# Side-chain swaps in a minibinder against a rosid GDSL esterase/lipase

The site on this rosid GDSL esterase/lipase poses a twofold chemical problem. A β-strand offers backbone groups that need hydrogen-bond partners, while the neighbouring helices present largely nonpolar side chains. A binder has to accommodate both in a single placement.

Target sequence: MGARKFGIMSVPLIGCCPFARVDQKHGICSEKLNDFARTFYGMIEALLQRLSSELKGMKYSLGNAYDMSMKIIENPRDSGFENVKRACCGNGMLNGEYPCVKFAGPQLCSNRRKYLFWDLYHPSSAAMKLAARTLYSGDTTFVKPMNFSQLLRSDV

Starting minibinder, 65 residues: MLIVKFPDDGGPPVPVNNDARVTLDDGELTLTPNPDAPAYAHFTDTDLDDLRRLLADAEDAWRRA

Structure prediction before any mutation:
């Protein structure tokens, strides 16, 4: 069995997760961590472009999770979210200082479907559903050179 | 970071790394975060090194075929 079609999603704005914000003044995103995420996307893109040019029939779809998460954080309600800073389940500052551990009596938000983050650094189910839809059927704003559905239909 | 292979025979997607479970059923893609994966694996330079390694292994296998 061979595989010539690869789906990739980069890392999101990891500096904006609740745990990363805890150490920042006024709970802003860590610019250092977000710079790593942005640079990492660029490195992935360059690697895939090189491999695709060198290996005949190799095709890929690359989702830009950095830009996807930036869109959500800049306009949360457009994506169905009410909270992009706090974890739904956890403890401490932003409910993201400590993990969601049953024994520790974690604080649970009232509507997880409106939270971007489930816990101190994991995305919610709602966030993952949005990411999956964007990867599968999104346009070239966030997924290049084609989305996953186009990749599956392509000839190699 | 998510890395998935789509087999040539049209079989189910095969996750290359352990950050999320991936299913594709009747045109619906589903991603489920792996709760046992270290969270820092989603946020570190280790993801890039894993990608380089996995694609290099695929390249070697492809060149041998």
């Amino acid at each position: 069995m061979g595989a010539r079609k690869f789906g990739i999603m980069s890392v999101p704005l990891i500096g904006c997760c609740p745990f990363a914000r805890v150490d920042q003044k006024h709970g802003i995103c860590s610019e250092k961590l977000n710079d790593f995420a942005r640079t990492f996307y660029g490195m992935i893109e360059a690697l895939l472009q090189r491999l695709s040019s060198e290996l005949k029939g190799m095709k890929y779809s690359l989702g830009n999770a950095y830009d996807m998460s930036m869109k959500i954080i800049e306009n949360p309600r457009d994506s169905g979210f009410e909270n992009v800073k706090r974890a739904c389940c956890g403890n401490g500052m932003l409910n993201g200082e400590y993990p969601c551990v049953k024994f520790a009596g974690p604080q649970l938000c009232s509507n997880r479907r409106k939270y971007l983050f489930w816990d101190l650094y994991h995305p919610s189910s709602a966030a993952m559903k949005l990411a999956a839809r964007t990867l599968y059927s999104g346009d070239t704003t966030f997924v290049k050179p084609m989305n996953f559905s186009q990749l599956l239909r392509s000839d190699v | 970071m998510l890395i998935v292979k789509f087999p040539d025979d049209g079989g189910p997607p095969v996750p290359v790394n352990n950050d999320a479970r991936v299913t594709l059923d009747d045109g619906e893609l589903t991603l489920t975060p792996n709760p046992d994966a270290p969270a820092y694996a989603h946020f570190t330079d280790t993801d890039l090194d894993d990608l380089r390694r996995l694609l290099a292994d695929a390249e070697d296998a492809w060149r041998r075929a």

All structures and binding effects described here are computed, and none is measured. Each variant is built on and compared with the working design, the best sequence up to that point.

## F to Y at position 6

The predicted effect of F to Y at position 6 on binding is negative. Binder F6, in the first strand, forms a backbone hydrogen bond with target K5 and rests against target K5, F148, L151 and L152. The tyrosine variant cannot be placed reliably, so its contacts are unknown. Its added hydroxyl may be costly to bury among nonpolar groups, and the swap is dropped.

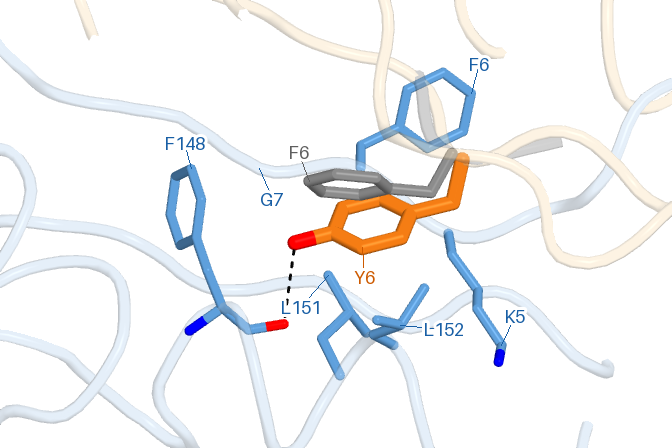
F to Y at binder position 6, with the old side chain gray, the new one orange, and target residues including K5, F148, L151 and L152 blue. Each close-up shows one of several predicted models, with close polar atoms joined by dashes; the text goes by what most predictions agree on, which may be fewer bonds.

## F to Y at position 6 and D to F at position 8

The variant combining F to Y at position 6 with D to F at position 8 is modelled as a compromised binder. Binder D8, in a loop, originally touches target G2 and shares a backbone hydrogen bond with it. No dependable arrangement emerges after the swaps. Phenylalanine fails to rescue the tyrosine variant, although its own effect is unresolved.

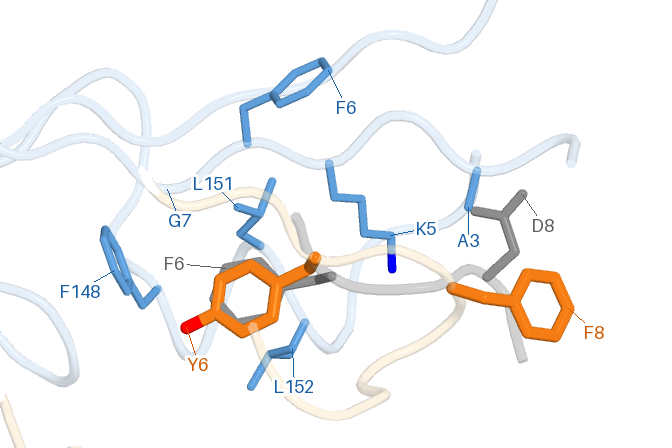
F to Y at position 6 and D to F at position 8, with target A3, K5, F148 and L152.

## M to R at position 1

Here M to R at position 1 lowers predicted binding. The binder's terminal methionine lies against target F40 and I44, whereas the arginine variant has no well-defined placement. Both side chains are long and flexible, so the likely difficulty is bringing a charge onto a hydrophobic helix face.

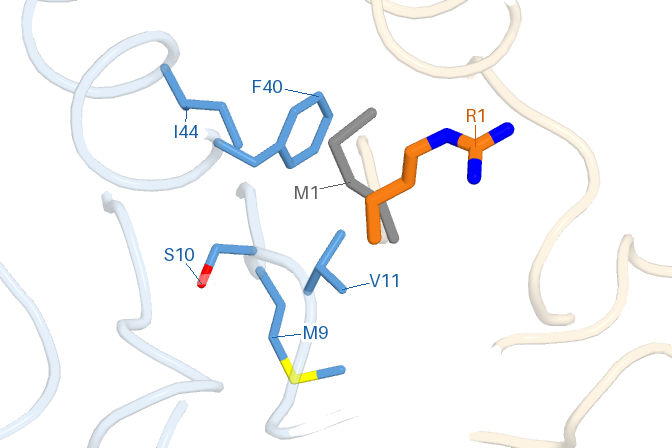
M to R at position 1, beside target M9, F40 and I44.

## F to I at position 6 and L to F at position 48

The computed effect of F to I at position 6 together with L to F at position 48 is negative. The swaps remove the ring beside target F148 and enlarge a binder helix residue that meets target F40 and M43. The resulting geometry is uncertain. Both swaps preserve nonpolar character, which suggests that shape matters too, but neither can be blamed alone.

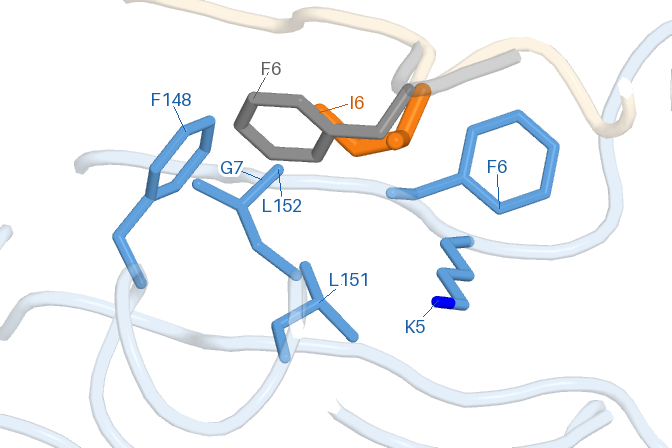
F to I at position 6, near target F148, L151 and L152.

## R to Y at position 63

The variant with R to Y at position 63 is predicted to be equivalent to the working design and is not retained. Near the end of the binder helix, arginine only grazes target E54 and L55, and tyrosine finds no lasting partner. Some contacts form and others lapse elsewhere, but the position itself appears peripheral in this arrangement.

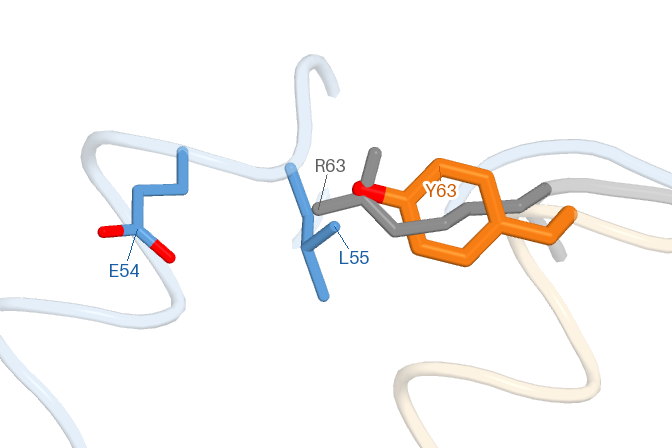
R to Y at position 63, with target E54 and L55.

## L to E at position 29

Here L to E at position 29 lowers modelled binding. Binder L29, in the third strand, sits against target A132, Y136 and F148. With glutamate, the binder's placement becomes unreliable. A carboxylate would probably shed water on entering this patch and gain little in return.

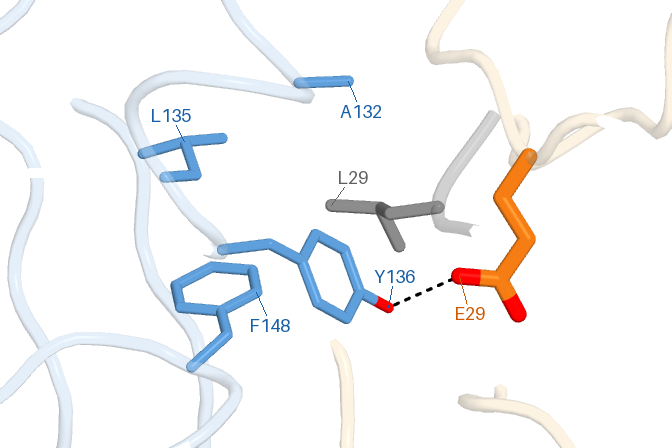
L to E at position 29, facing target A132, L135, Y136 and F148.

## L to Q at position 2

The expected effect of L to Q at position 2 on binding is negative. Binder L2 pairs its strand backbone with target M9, while the glutamine variant yields no trustworthy structure of the complex. Glutamine has the same backbone groups to offer, so the loss plausibly reflects its more polar side chain.

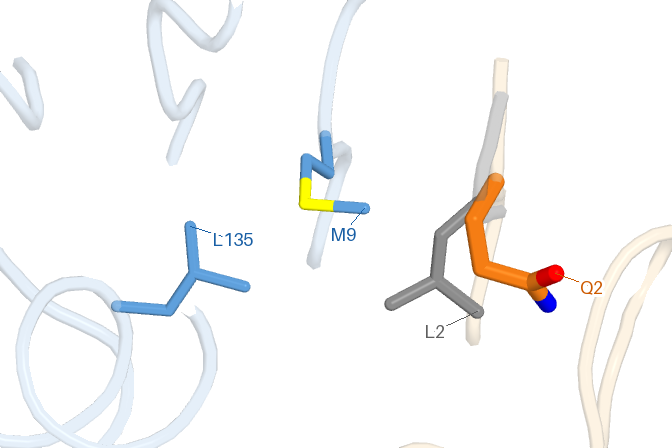
L to Q at position 2, near target M9 and L135.

## L to D at position 2

The variant with L to D at position 2 behaves in prediction as a severely compromised binder. Again the placement is too uncertain to confirm pairing with target M9. Aspartate is charged and poorly suited to β-strands, which may explain why it fares worse than glutamine.

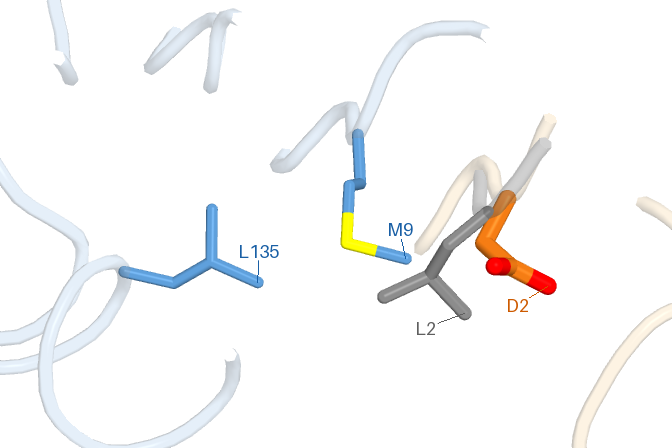
L to D at position 2, near target M9 and L135.

## D to E at position 9

Here D to E at position 9 keeps predicted binding steady. The longer loop side chain turns a glancing contact with target M1 into a fuller one, and binder L2 gains packing against target M9. These additions bring no evident benefit, and the starting sequence remains the working design.

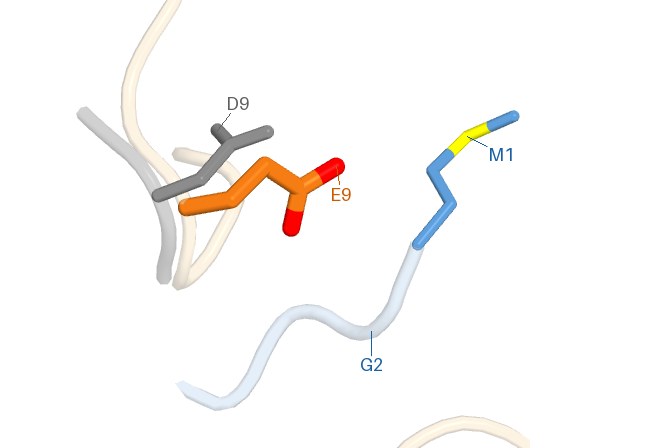
D to E at position 9, beside target M1 and G2.

## H to P at position 42

The predicted effect of H to P at position 42 is positive, and the swap enters the working design. Neither residue at this loop position touches the target consistently, but the binder shifts as a whole. Binder L2, V16 and D47 gain packing against target M9, F6 and F36, respectively, while binder K5, L48 and L51 lose it with target A3, M43 and I44. Proline restricts backbone rotation and may favor a loop shape that seats the binder better.

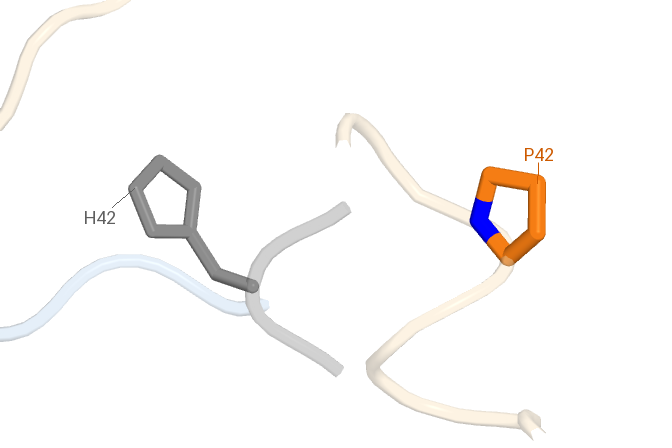
H to P at position 42, with the old binder overlaid on the new pose and no target residue near enough to draw.

## V to I at position 4 and K to A at position 5

The variant with V to I at position 4 and K to A at position 5 is computed to match the working design, and neither swap is kept. Isoleucine preserves the backbone bond to target G7 while its packing moves from that glycine to target F148. Alanine touches target F6 as lysine does. Binder D8 gains hydrogen bonds to target G2 and R4, perhaps offset by packing lost at binder L2, I3 and V16.

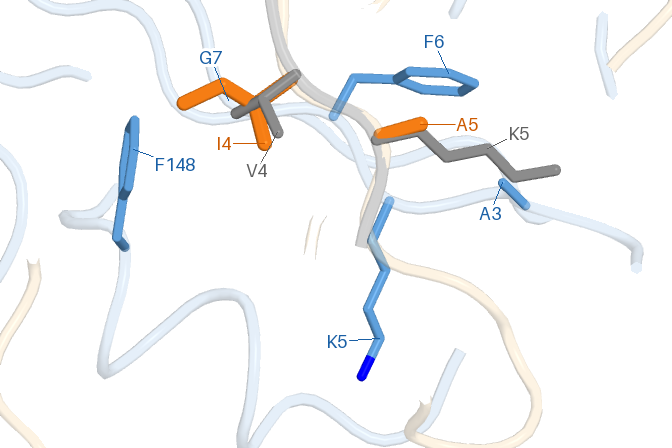
V to I at position 4 and K to A at position 5, with target F6, G7 and F148.

## W to A at position 62

Here W to A at position 62 leaves modelled binding steady and is not carried forward. In the shifted arrangement, this helix tryptophan contacts target F6, L47, L48 and L51. Alanine merely brushes target F6 and L51, while binder R63 gains contact with the latter. The large ring apparently contributes little net benefit despite its many neighbours.

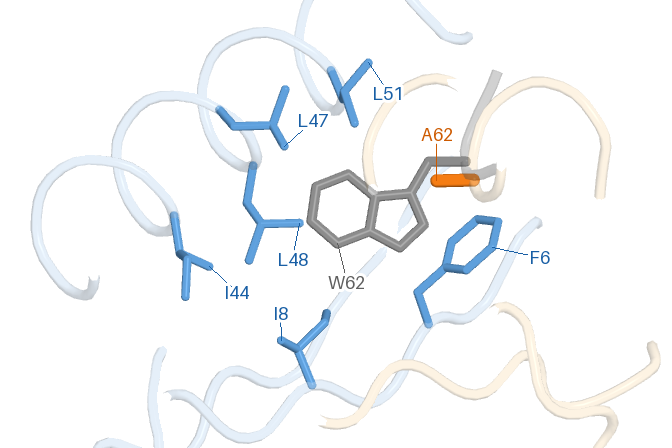
W to A at position 62, among target F6, L47, L48 and L51.

## T to D at position 44 and W to I at position 62

The predicted effect of T to D at position 44 with W to I at position 62 is strongly positive, and both join the working design. The loop threonine skims target F19, L33 and Y121, whereas aspartate has no steady partner. Isoleucine retains tryptophan's contacts with target F6 and L51, though not with L47 and L48.

Elsewhere, binder M1 reaches target I8, binder P42 meets target F19, and binder T46 replaces binder D47 and L48 against target F36. Isoleucine may fit better than bulky tryptophan or tiny alanine, or aspartate may reshape the loop. Neither swap is tested alone, so the gain belongs to the pair.

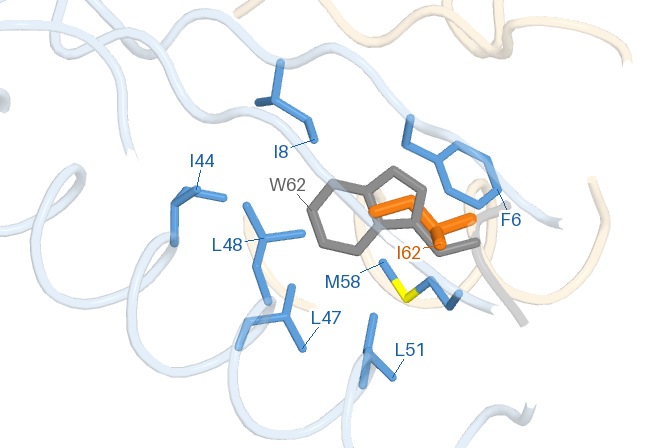
W to I at position 62, among target F6, L47, L48 and L51.

## Y to P at position 40

The variant with Y to P at position 40 is modelled as an equivalent binder, so tyrosine stays. This loop position exchanges target P12 and P123 for target Y121. Binder F43 moves from target I14 to C17, F19 and L33, while binder P42 loses target F19. The loop seems able to cover this surface in more than one way.

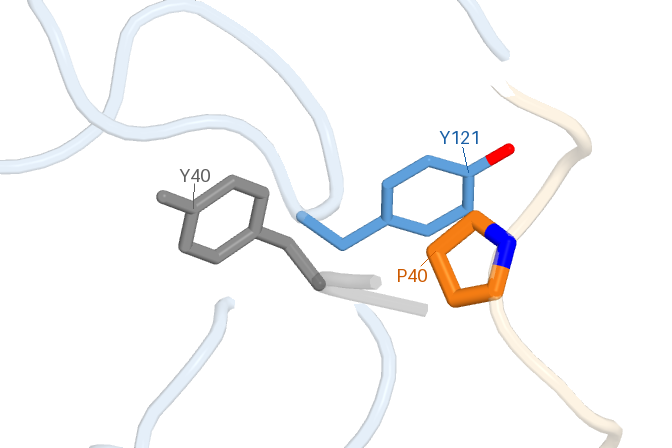
Y to P at position 40 beside target Y121, with the old binder overlaid on the new pose.

## L to I at position 2

Here L to I at position 2 raises predicted binding and is adopted. Isoleucine keeps both the backbone bond and the packing with target M9. Elsewhere, binder D8 moves away from the like-charged target D155, and some packing with target G7 and I14 is lost. The contacts do not clearly explain the gain, but a preference for nonpolar, strand-favoring side chains would fit isoleucine, glutamine and aspartate alike.

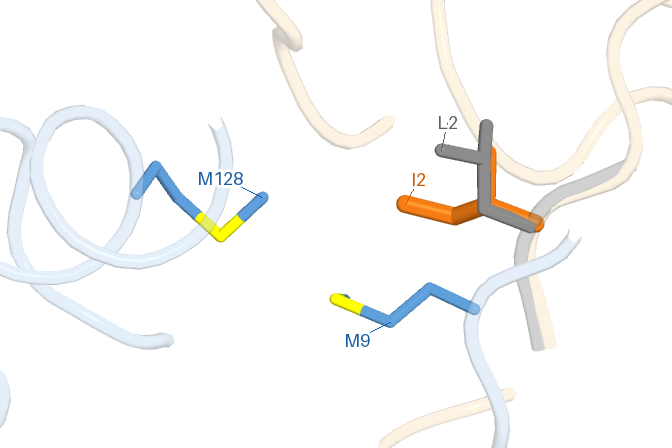
L to I at position 2, with target M9 and M128.

## L to Y at position 29

The computed effect of L to Y at position 29 is strongly negative. Leucine engages target A132, Y136 and F148, but tyrosine only grazes A132. Binder L24 and L31 also lose target Y136 and A132, respectively, and gains elsewhere do not compensate. Together with the glutamate result, this suggests a patch that tolerates neither charge nor a bulky, polar-tipped ring.

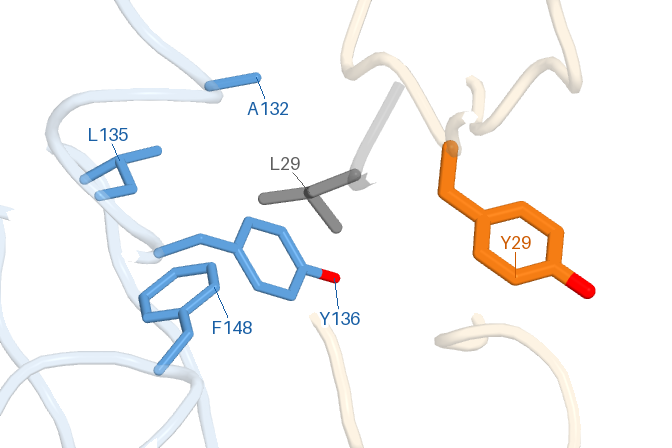
L to Y at position 29, facing target A132, L135, Y136 and F148.

## I to S at position 3

The variant with I to S at position 3 is predicted to be a compromised binder and is set aside. Isoleucine in the first strand lies against target I8, whereas serine makes only faint contact with target G7 and I8. The small polar residue probably sacrifices both hydrophobic burial and strand propensity.

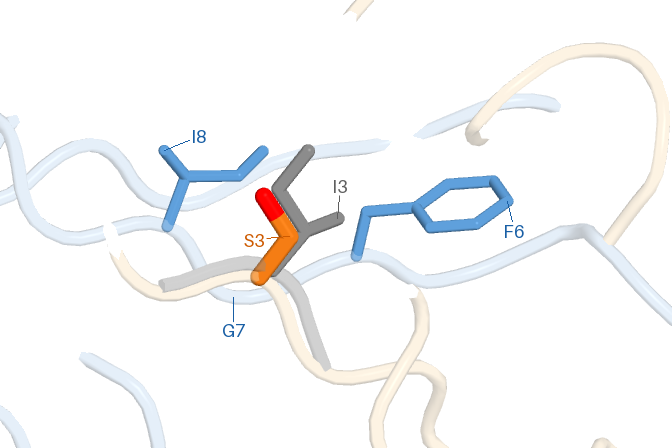
I to S at position 3, beside target F6, G7 and I8.

## The design with swaps at positions 2, 42, 44 and 62

The best design overall carries L to I at position 2, H to P at position 42, T to D at position 44 and W to I at position 62. Its interface is modelled with confidence, and its predicted binding is far better than that of the start.

Final sequence: MIIVKFPDDGGPPVPVNNDARVTLDDGELTLTPNPDAPAYAPFDDTDLDDLRRLLADAEDAIRRA

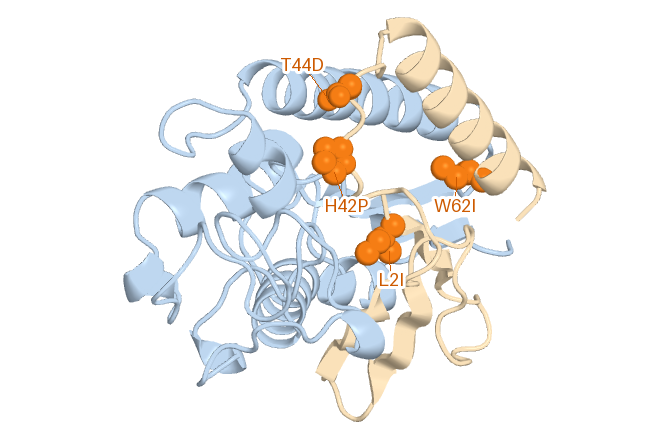
The whole final complex, with the target pale blue, the binder pale orange and side chains that differ from the start as orange spheres.

The predictions favor a binder whose strand pairs through positions 2, 4 and 6 with the backbone of target M9, G7 and K5. Along it, they prefer methionine at 1, β-branched nonpolar residues at 2 to 4, and phenylalanine at 6. On one flank, binder leucines 24, 29 and 31 cover the target surface around M128, A132 and Y136. On the other, binder leucines 51, 54 and 55 meet the helix bearing target F40, with salt bridges from binder E59 and R63 to target R50 and E54.

They also favor proline at binder position 42, which finally rests against target C17, F19, A20 and Y121. Aspartate at 44 and isoleucine at 62 are favored as a pair, even though the aspartate ends up near the like-charged target D23. Binder positions 9, 40 and 63 tolerate the swaps tried. The predictions argue against polar or charged side chains at binder positions 1 to 3, tyrosine at 6, and either charge or a bulky ring at 29.